Interviewer: The target is a DUF4468 domain-containing protein from Ignavibacteria: MKTFFSLFFFATLAFAQSENWIPVYSDEDKSAYINVTGLNAYQEGDIFVWIQEEYSNALQMEEIDEKIYKVKSYYMISKELKRYSLLDVIYYDEDSNVVKSYSYEHKYDKPEFKYSSPILKNTDMEKILAKCLEVIGNTKP

The starting antibody Fv, numbered sequentially along its heavy (HC) and light (LC) chains, is: VH: EVQLVESGGGLVQPGGSLRLSCATSGYTSDDYKLHWVRQAPGKGLEWVASIDSAINLKNYNQRFKGRFTISLDKSKRTAYLQMNSLRAEDTAVYYCASQFGGGLSYWGQGTLVTVSS VL: DIQMTQSPSSLSASVGDRVTITCRASQSLELYPLSFLHWYQQKPGKAPKVLISYVEILESGVPSRFSGSGSGTDFTLTISSLQPEDFATYYCQHDNIFTATFGQGTKVEIK

Backbone model:
């Protein structure tokens, strides 16, 4: 009752409700989603977004004994530079148990290191950026 | 200017051990991955191991399972490759290389390891 | 574990020729997060030099006659007009959080 009432009026409680995923793309191999909670409050600067990828067939990674079916990734994206960096990644098994997670601490001393990866044409990250911008644009008059 | 200098190569008998060093300098970021890559005489490049400096994540080519260990001493800006149970087929030039995103942009000169009776 | 296979293993060409080298991954690189392909040049007695990162991005100082393309499992390095200094061995390399894997190399020799 109280939680429902609070949800409509206070952005400070939005981070307690992080589960608002919308689809970005899907094919026979995987489905990808973005969490729009942080995007709805976007004003300017870098885009910070959680991405969830669900795989039809297990990923087998040499360093991880378990079969991985879901990956959540937290990205910092520069829309101006068309580049991004991974900040966190979480690997899940078929039952959605966390198998492994990594957190990256990035220093912003040099611009070329702030965004380690380019967003190339016809890639998943291009589709993700496009969807982020679509969501951000829909929240502005 | 980023520089890498390998040392510690030499002649060693089969079954022996050797520790390679990679002294690094000129880095302006703590977010990099350091690699060891080897090349046997007349052969191609073979990735050996890497260490992510930010989270201390170590990864190995499974071909060397249990025999080679990578480490990084951040205070000395020096990476190491401990090689145990050496075999004749481990004879190669061993390079260290740094990655700041993209490919391996900075390489040392290499150090020769010869495993022979 | 992803294997990288280059073709051809060697080739002979003349100055001015268009040269194409291919690299095939045993699994699609798009199935793994932060999984990328890079190209290297190595001359005898020297350390390798990165030419192209992220499939298609030329590194600083690399001549525009070099280009890269591809996706999924199939990637190419093209030298549009071979120059005398381009006779070398070329490697592709897969890179992700866990592993780095080089192709076996392609030696480009003068005819």
């Amino acid at each position: 009752m109280k939680t429902f009432f609070s949800l409509f009026f206070f952005a400070t409680l939005a981070f307690a409700q992080s589960e608002n995923w919308i689809p970005v793309y899907s094919d026979e191999d995987k489905s990808a989603y973005i969490n729009v909670t942080g995007l709805n409050a976007y004003q300017e600067g870098d885009i910070f977004v959680w991405i969830q990828e669900e795989y039809s067939n297990a990923l087998q990674m040499e360093e991880i004994d378990e079969k991985i079916y879901k990956v959540k990734s937290y990205y910092m994206i520069s829309k101006e530079l068309k580049r991004y960096s991974l900040l966190d990644v979480i690997y899940y098994d078929e039952d959605s148990n966390v198998v492994k997670s990594y957190s990256y601490e990035h220093k912003y001393d040099k611009p070329e290191f702030k965004y380690s990866s380019p967003i190339l044409k016809n890639t998943d990250m291009e589709k993700i950026l496009a969807k982020c911008l679509e969501v951000i644009g829909n929240t502005k008059p | 200017e980023v520089q890498l200098v390998e040392s510690g190569g030499g002649l060693v008998q089969p079954g022996g051990s050797l520790r390679l060093s990679c002294a690094t300098s000129g880095y302006t970021s703590d977010d990099y991955k350091l690699h060891w890559v080897r090349q046997a005489p007349g052969k191609g490049l073979e990735w050996v191991a890497s260490i992510d400096s930010a989270i201390n994540l170590k990864n190995y080519n499974q071909r060397f399972k249990g025999r080679f260990t990578i480490s990084l001493d951040k205070s000395k800006r020096t990476a190491y490759l401990q090689m145990n149970s050496l075999r004749a087929e481990d004879t190669a030039v061993y390079y260290c290389a740094s990655q700041f995103g993209g490919g391996l942009s900075y390489w040392g000169q290499g150090t020769l390891v010869t495993v022979s009776s | 574990d992803i294997q990288m296979t280059q073709s051809p293993s060697s080739l002979s060409a003349s100055v001015g020729d268009r040269v194409t080298i291919t690299c095939r991954a045993s699994q699609s690189l798009e199935l793994y997060p932060l999984s990328f392909l890079h190209w290297y040049q190595q001359k005898p007695g020297k350390a390798p030099k990165v030419l192209i990162s992220y499939v298609e991005i030329l590194e600083s100082g690399v001549p525009s006659r070099f280009s890269g393309s591809g996706s999924g499992t199939d990637f190419t390095l093209t030298i549009s007009s071979l120059q005398p200094e381009d006779f070398a061995t070329y490697y592709c390399q897969h890179d992700n959080i866990f592993t780095a894997t080089f192709g076996q190399g392609t030696k480009v020799e003068i005819k």

Designer: Every structure and outcome here is a computed prediction, not a measurement.

Interviewer: What does leucine do in place of LC Tyr54?

Designer: The tyrosine hydrogen-bonds to the backbone of target Ser116 and lies against Ser117 and Pro118. The mutant ranks far worse than its parent, the best design so far. No reliable complex emerges, but leucine's side chain cannot supply that bond or the ring's flat face.

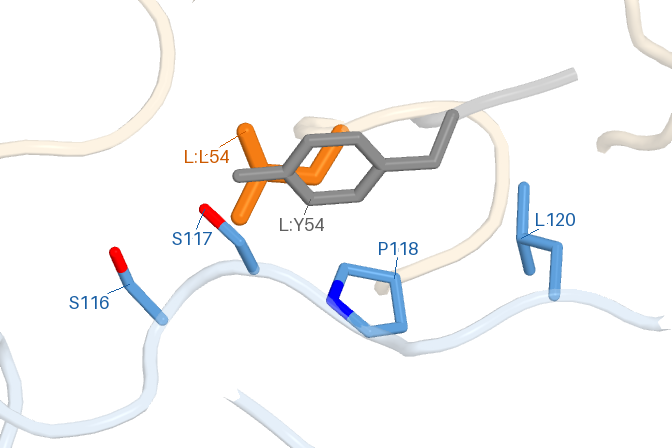
Leucine (orange) in place of LC Tyr54 (gray), with target Ser116, Ser117 and Pro118 (blue). Each close-up shows one of several predicted models, with close polar atoms joined by dashes; the description keeps to bonds found in a majority of the models.

Interviewer: And arginine in place of HC Ala54?

Designer: The alanine has no consistent target contact, yet this mutant also ranks far worse. Its placement is uncertain; a long, charged side chain may not fit here.

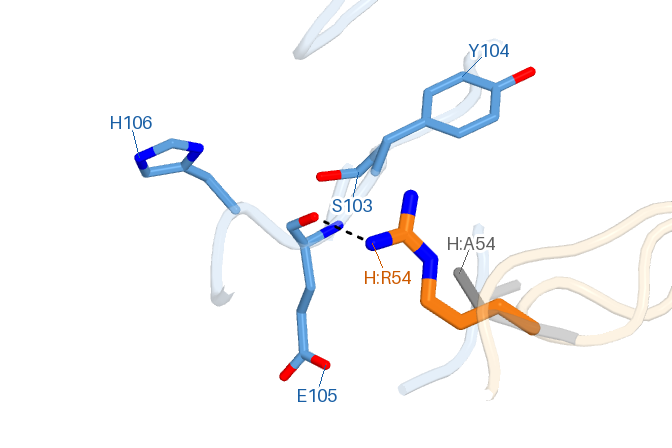
Arginine in place of HC Ala54, with target Ser103 through His106.

Interviewer: What about leucine in place of LC Glu56, which rests on target Leu120?

Designer: It ranks far worse, with no dependable structure. Pairing two leucines sounds favorable, so the parent's contact doesn't explain the result.

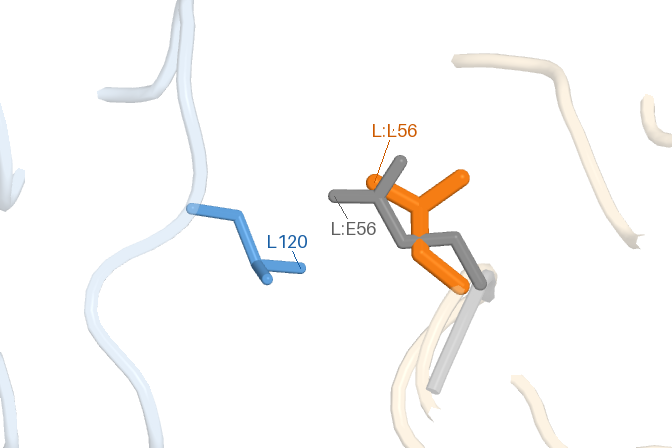
Leucine in place of LC Glu56, overlaid on the parent's pose, with target Leu120.

Interviewer: Tyrosine in place of HC Asp31?

Designer: The aspartate sits against target His106, hydrogen-bonding to its backbone and side chain. The ranking is far worse with tyrosine. The geometry is unresolved, but a bulky ring probably cannot reproduce those bonds.

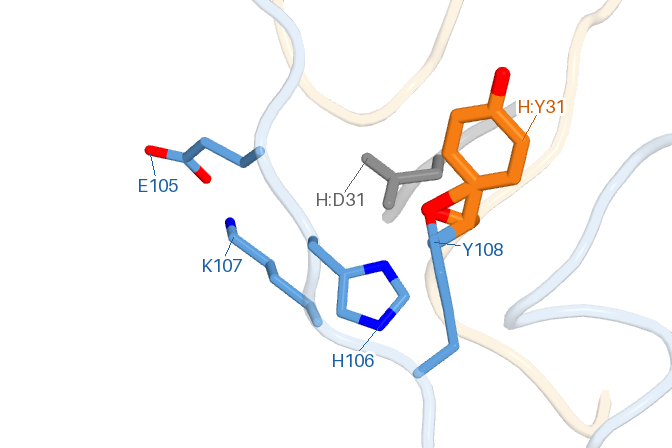
Tyrosine in place of HC Asp31, with target Glu105 through Tyr108.

Interviewer: Next door, how does asparagine fare in place of HC Asp30?

Designer: Although the aspartate makes no lasting contact with the target, the mutant ranks far worse and cannot be placed with confidence. A negative charge goes, but no contact accounts for the drop.

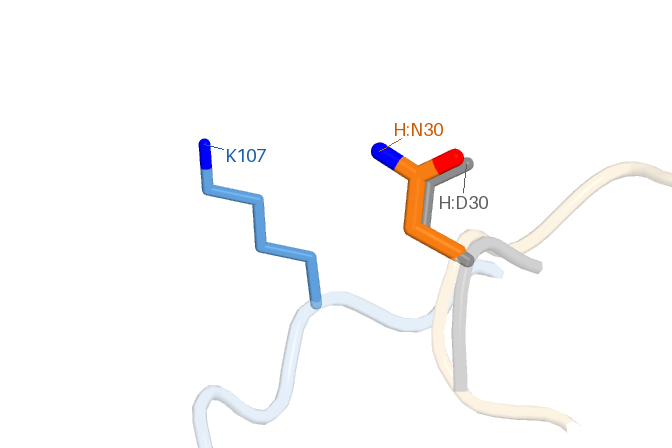
Asparagine in place of HC Asp30, with target Lys107.

Interviewer: LC Tyr32 leans on target Leu59. What happens with methionine in its place?

Designer: That ranks far worse too, leaving no trustworthy complex to inspect. Perhaps a flexible chain covers the leucine less well than a rigid ring.

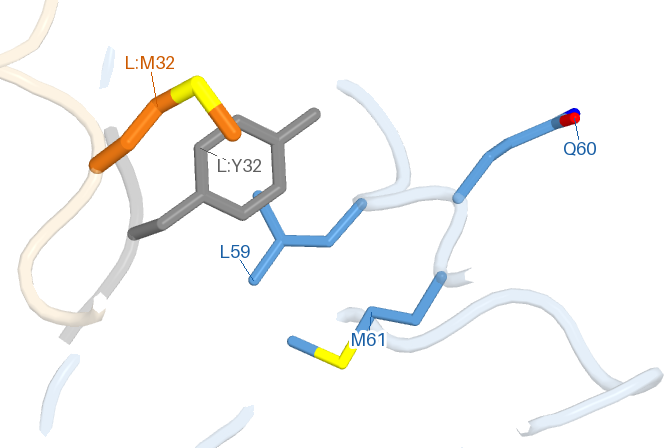
Methionine in place of LC Tyr32, overlaid on the parent's pose, with target Leu59, Gln60 and Met61.

Interviewer: And tryptophan in place of LC Pro33?

Designer: The proline only grazes target Glu53, Tyr55, Val71 and Tyr91. Tryptophan ranks far worse. Its contacts are unclear, though its double ring may be too large for the space.

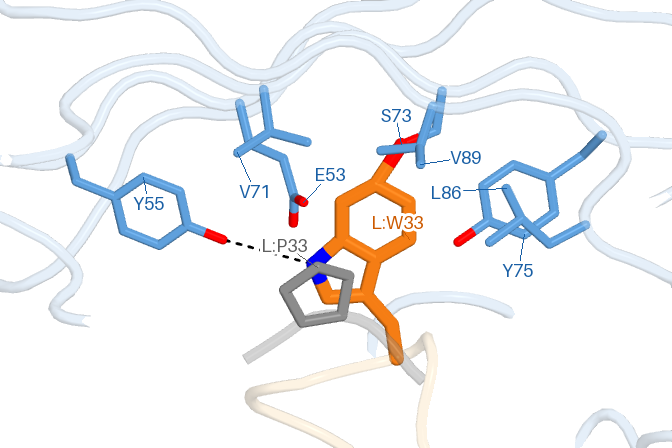
Tryptophan in place of LC Pro33, with target Glu53, Tyr55, Val71 and Leu86.

Interviewer: Leucine in place of LC Phe36?

Designer: The phenylalanine just brushes target Tyr84 and Ser117. Again the mutant ranks far worse, with no convincing pose. Such light contacts explain little; the ring might support its own loop.

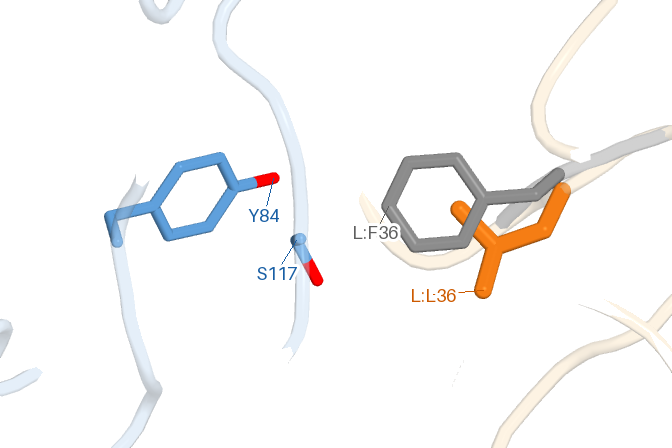
Leucine in place of LC Phe36, overlaid on the parent's pose, with target Tyr84 and Ser117.

Interviewer: What about proline in place of LC Leu37?

Designer: The leucine has no regular contact with the target. This mutant ranks far better and becomes the parent. Proline makes no steady contact either, and a hydrogen bond from HC Asp31 to target His106 disappears, so the contacts don't explain the gain. Proline restricts the backbone and may settle the preceding loop into a shape that suits the target.

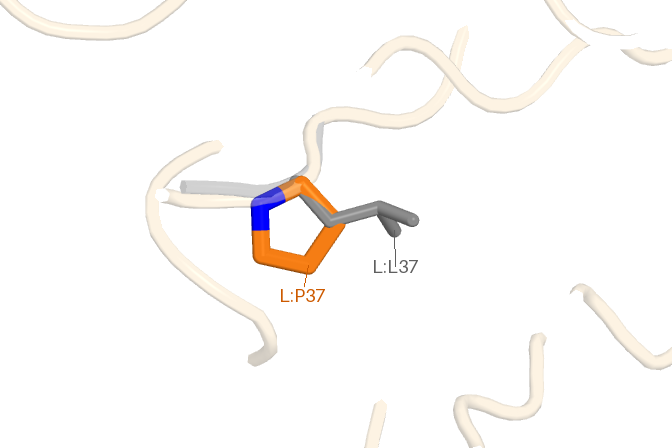
Proline in place of LC Leu37, with no target residue near enough to draw.

Interviewer: On that parent, what does methionine do in place of LC Phe98?

Designer: The ring nestles among target Met61, Glu63, Tyr91 and Tyr102. Methionine ranks worse. It trades Glu63 for target Ile64 and keeps the others, while LC Thr99 picks up target Glu62. An aromatic ring likely fits the target's tyrosines better than a flexible chain does.

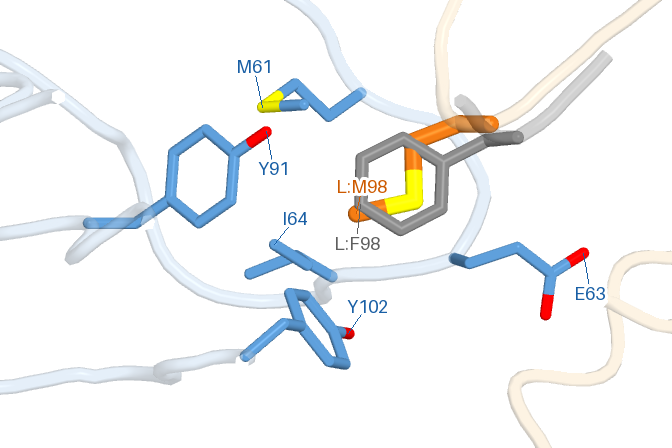
Methionine in place of LC Phe98, with target Met61, Glu63, Ile64, Tyr91 and Tyr102.

Interviewer: And isoleucine in place of LC Leu31?

Designer: The leucine's backbone hydrogen-bonds to target Tyr55. Modest as it is, the mutation ranks far worse. Isoleucine touches target Leu59, and that bond is gone. LC Tyr32 and Tyr54 gain packing with target Met61 and Ser116 respectively, while HC Gln62 loses it with target Glu62, and LC Enzyme-free Glu30 with target Asp124. Branching next to the backbone may shift the loop.

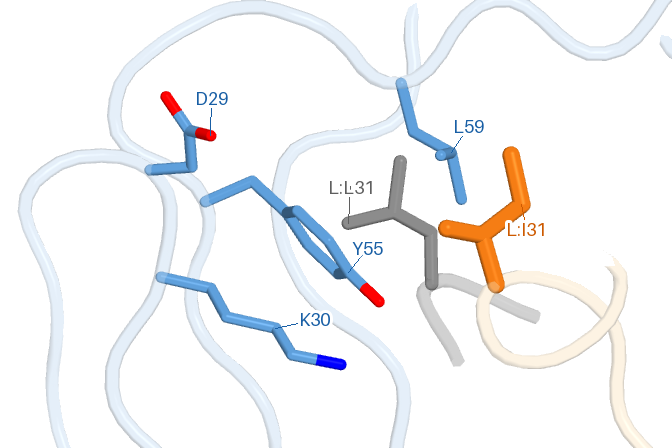
Isoleucine in place of LC Leu31, with target Asp29, Lys30, Tyr55 and Leu59.

Interviewer: How does tyrosine in place of HC Asp31 fare with LC Pro37 present?

Designer: Here the aspartate forms a salt bridge with target Lys110 and touches Phe113. The mutant ranks about level with the parent and isn't kept. Tyrosine lies against target Lys107, which may offset the lost bridge. Its earlier cost thus seems to depend on the parent, perhaps because the aspartate had a different partner there.

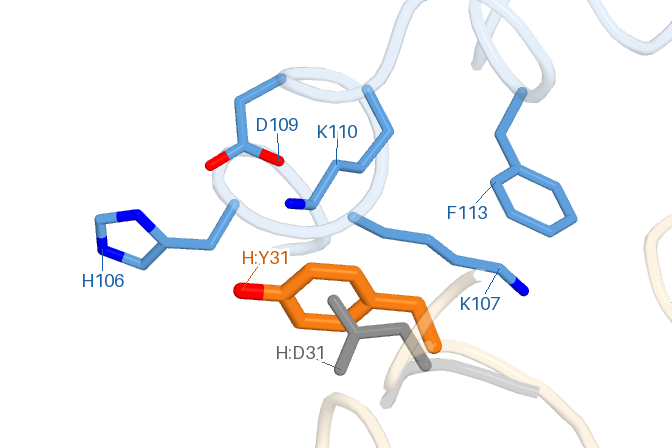
Tyrosine in place of HC Asp31, with target Lys107, Lys110 and Phe113.

Interviewer: What about arginine in place of LC Phe98, the ring against target Met61, Glu63, Tyr91 and Tyr102?

Designer: It ranks far worse. Arginine touches Glu63 and hydrogen-bonds to its backbone but loses the other partners, and HC Leu57 comes away from target Tyr102. Despite the nearby glutamate, this largely hydrophobic patch seems a poor home for a charge.

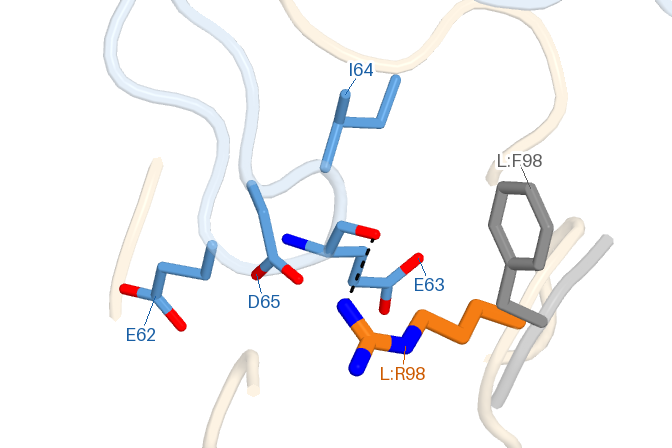
Arginine in place of LC Phe98, with the parent overlaid on the new pose and target Glu62 through Asp65.

Interviewer: And isoleucine in place of LC Pro33?

Designer: In this parent, proline skims target Val71, Ser73, Tyr75, Leu86, Val89 and Tyr91. The mutant ranks better and is kept. Isoleucine settles against target Leu86 and Val89, and LC Ile57 gains contact with target Pro118. A medium-sized hydrophobic side chain probably fills space that proline leaves open. Tryptophan may overfill it, though that mutant has a different parent.

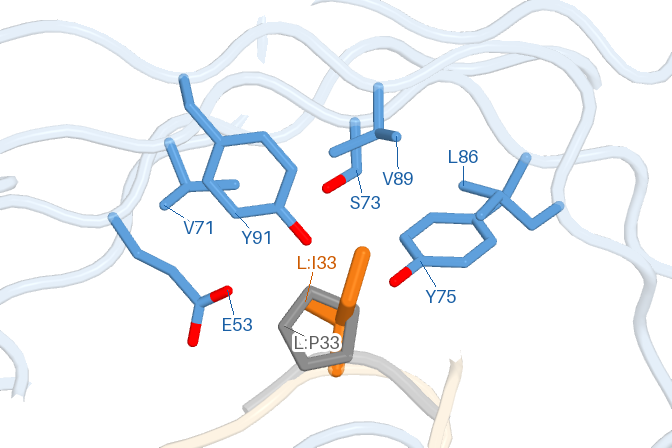
Isoleucine in place of LC Pro33, with target Tyr75, Leu86, Val89 and Tyr91.

Interviewer: Which design comes out best overall?

Designer: The one with LC Pro37 and LC Ile33, which ranks far better than the start and has a confidently predicted interface: VH: EVQLVESGGGLVQPGGSLRLSCATSGYTSDDYKLHWVRQAPGKGLEWVASIDSAINLKNYNQRFKGRFTISLDKSKRTAYLQMNSLRAEDTAVYYCASQFGGGLSYWGQGTLVTVSS VL: DIQMTQSPSSLSASVGDRVTITCRASQSLELYILSFPHWYQQKPGKAPKVLISYVEILESGVPSRFSGSGSGTDFTLTISSLQPEDFATYYCQHDNIFTATFGQGTKVEIK

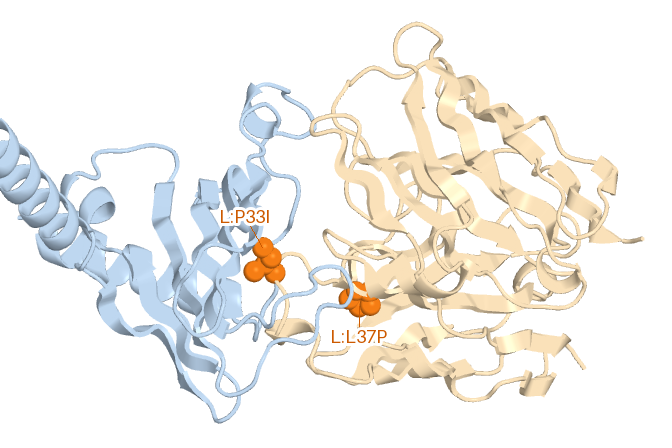
The final complex, with the target pale blue, the binder pale orange and the mutated side chains as orange spheres.

Interviewer: So what does this target want from a binder?

Designer: The predictions favor aromatic and hydrophobic contacts, mostly from the light chain. That means phenylalanine at LC 98 against target Met61, Tyr91 and Tyr102, and isoleucine at LC 33 against target Leu86 and Val89. Tyrosines that both pack and hydrogen-bond suit LC 54, along target Ser116 to Pro118, and LC 32, at target Leu59 and Gln60. Proline is favored at LC 37, possibly for loop shape, as is leucine over isoleucine at LC 31.

They disfavor methionine and especially arginine at LC 98. Judging from the starting design alone, they also argue against tryptophan at LC 33 and for keeping LC Phe36, LC Glu56, HC Asp30 and HC Ala54. HC 31 tolerates tyrosine only in the parent carrying LC Pro37.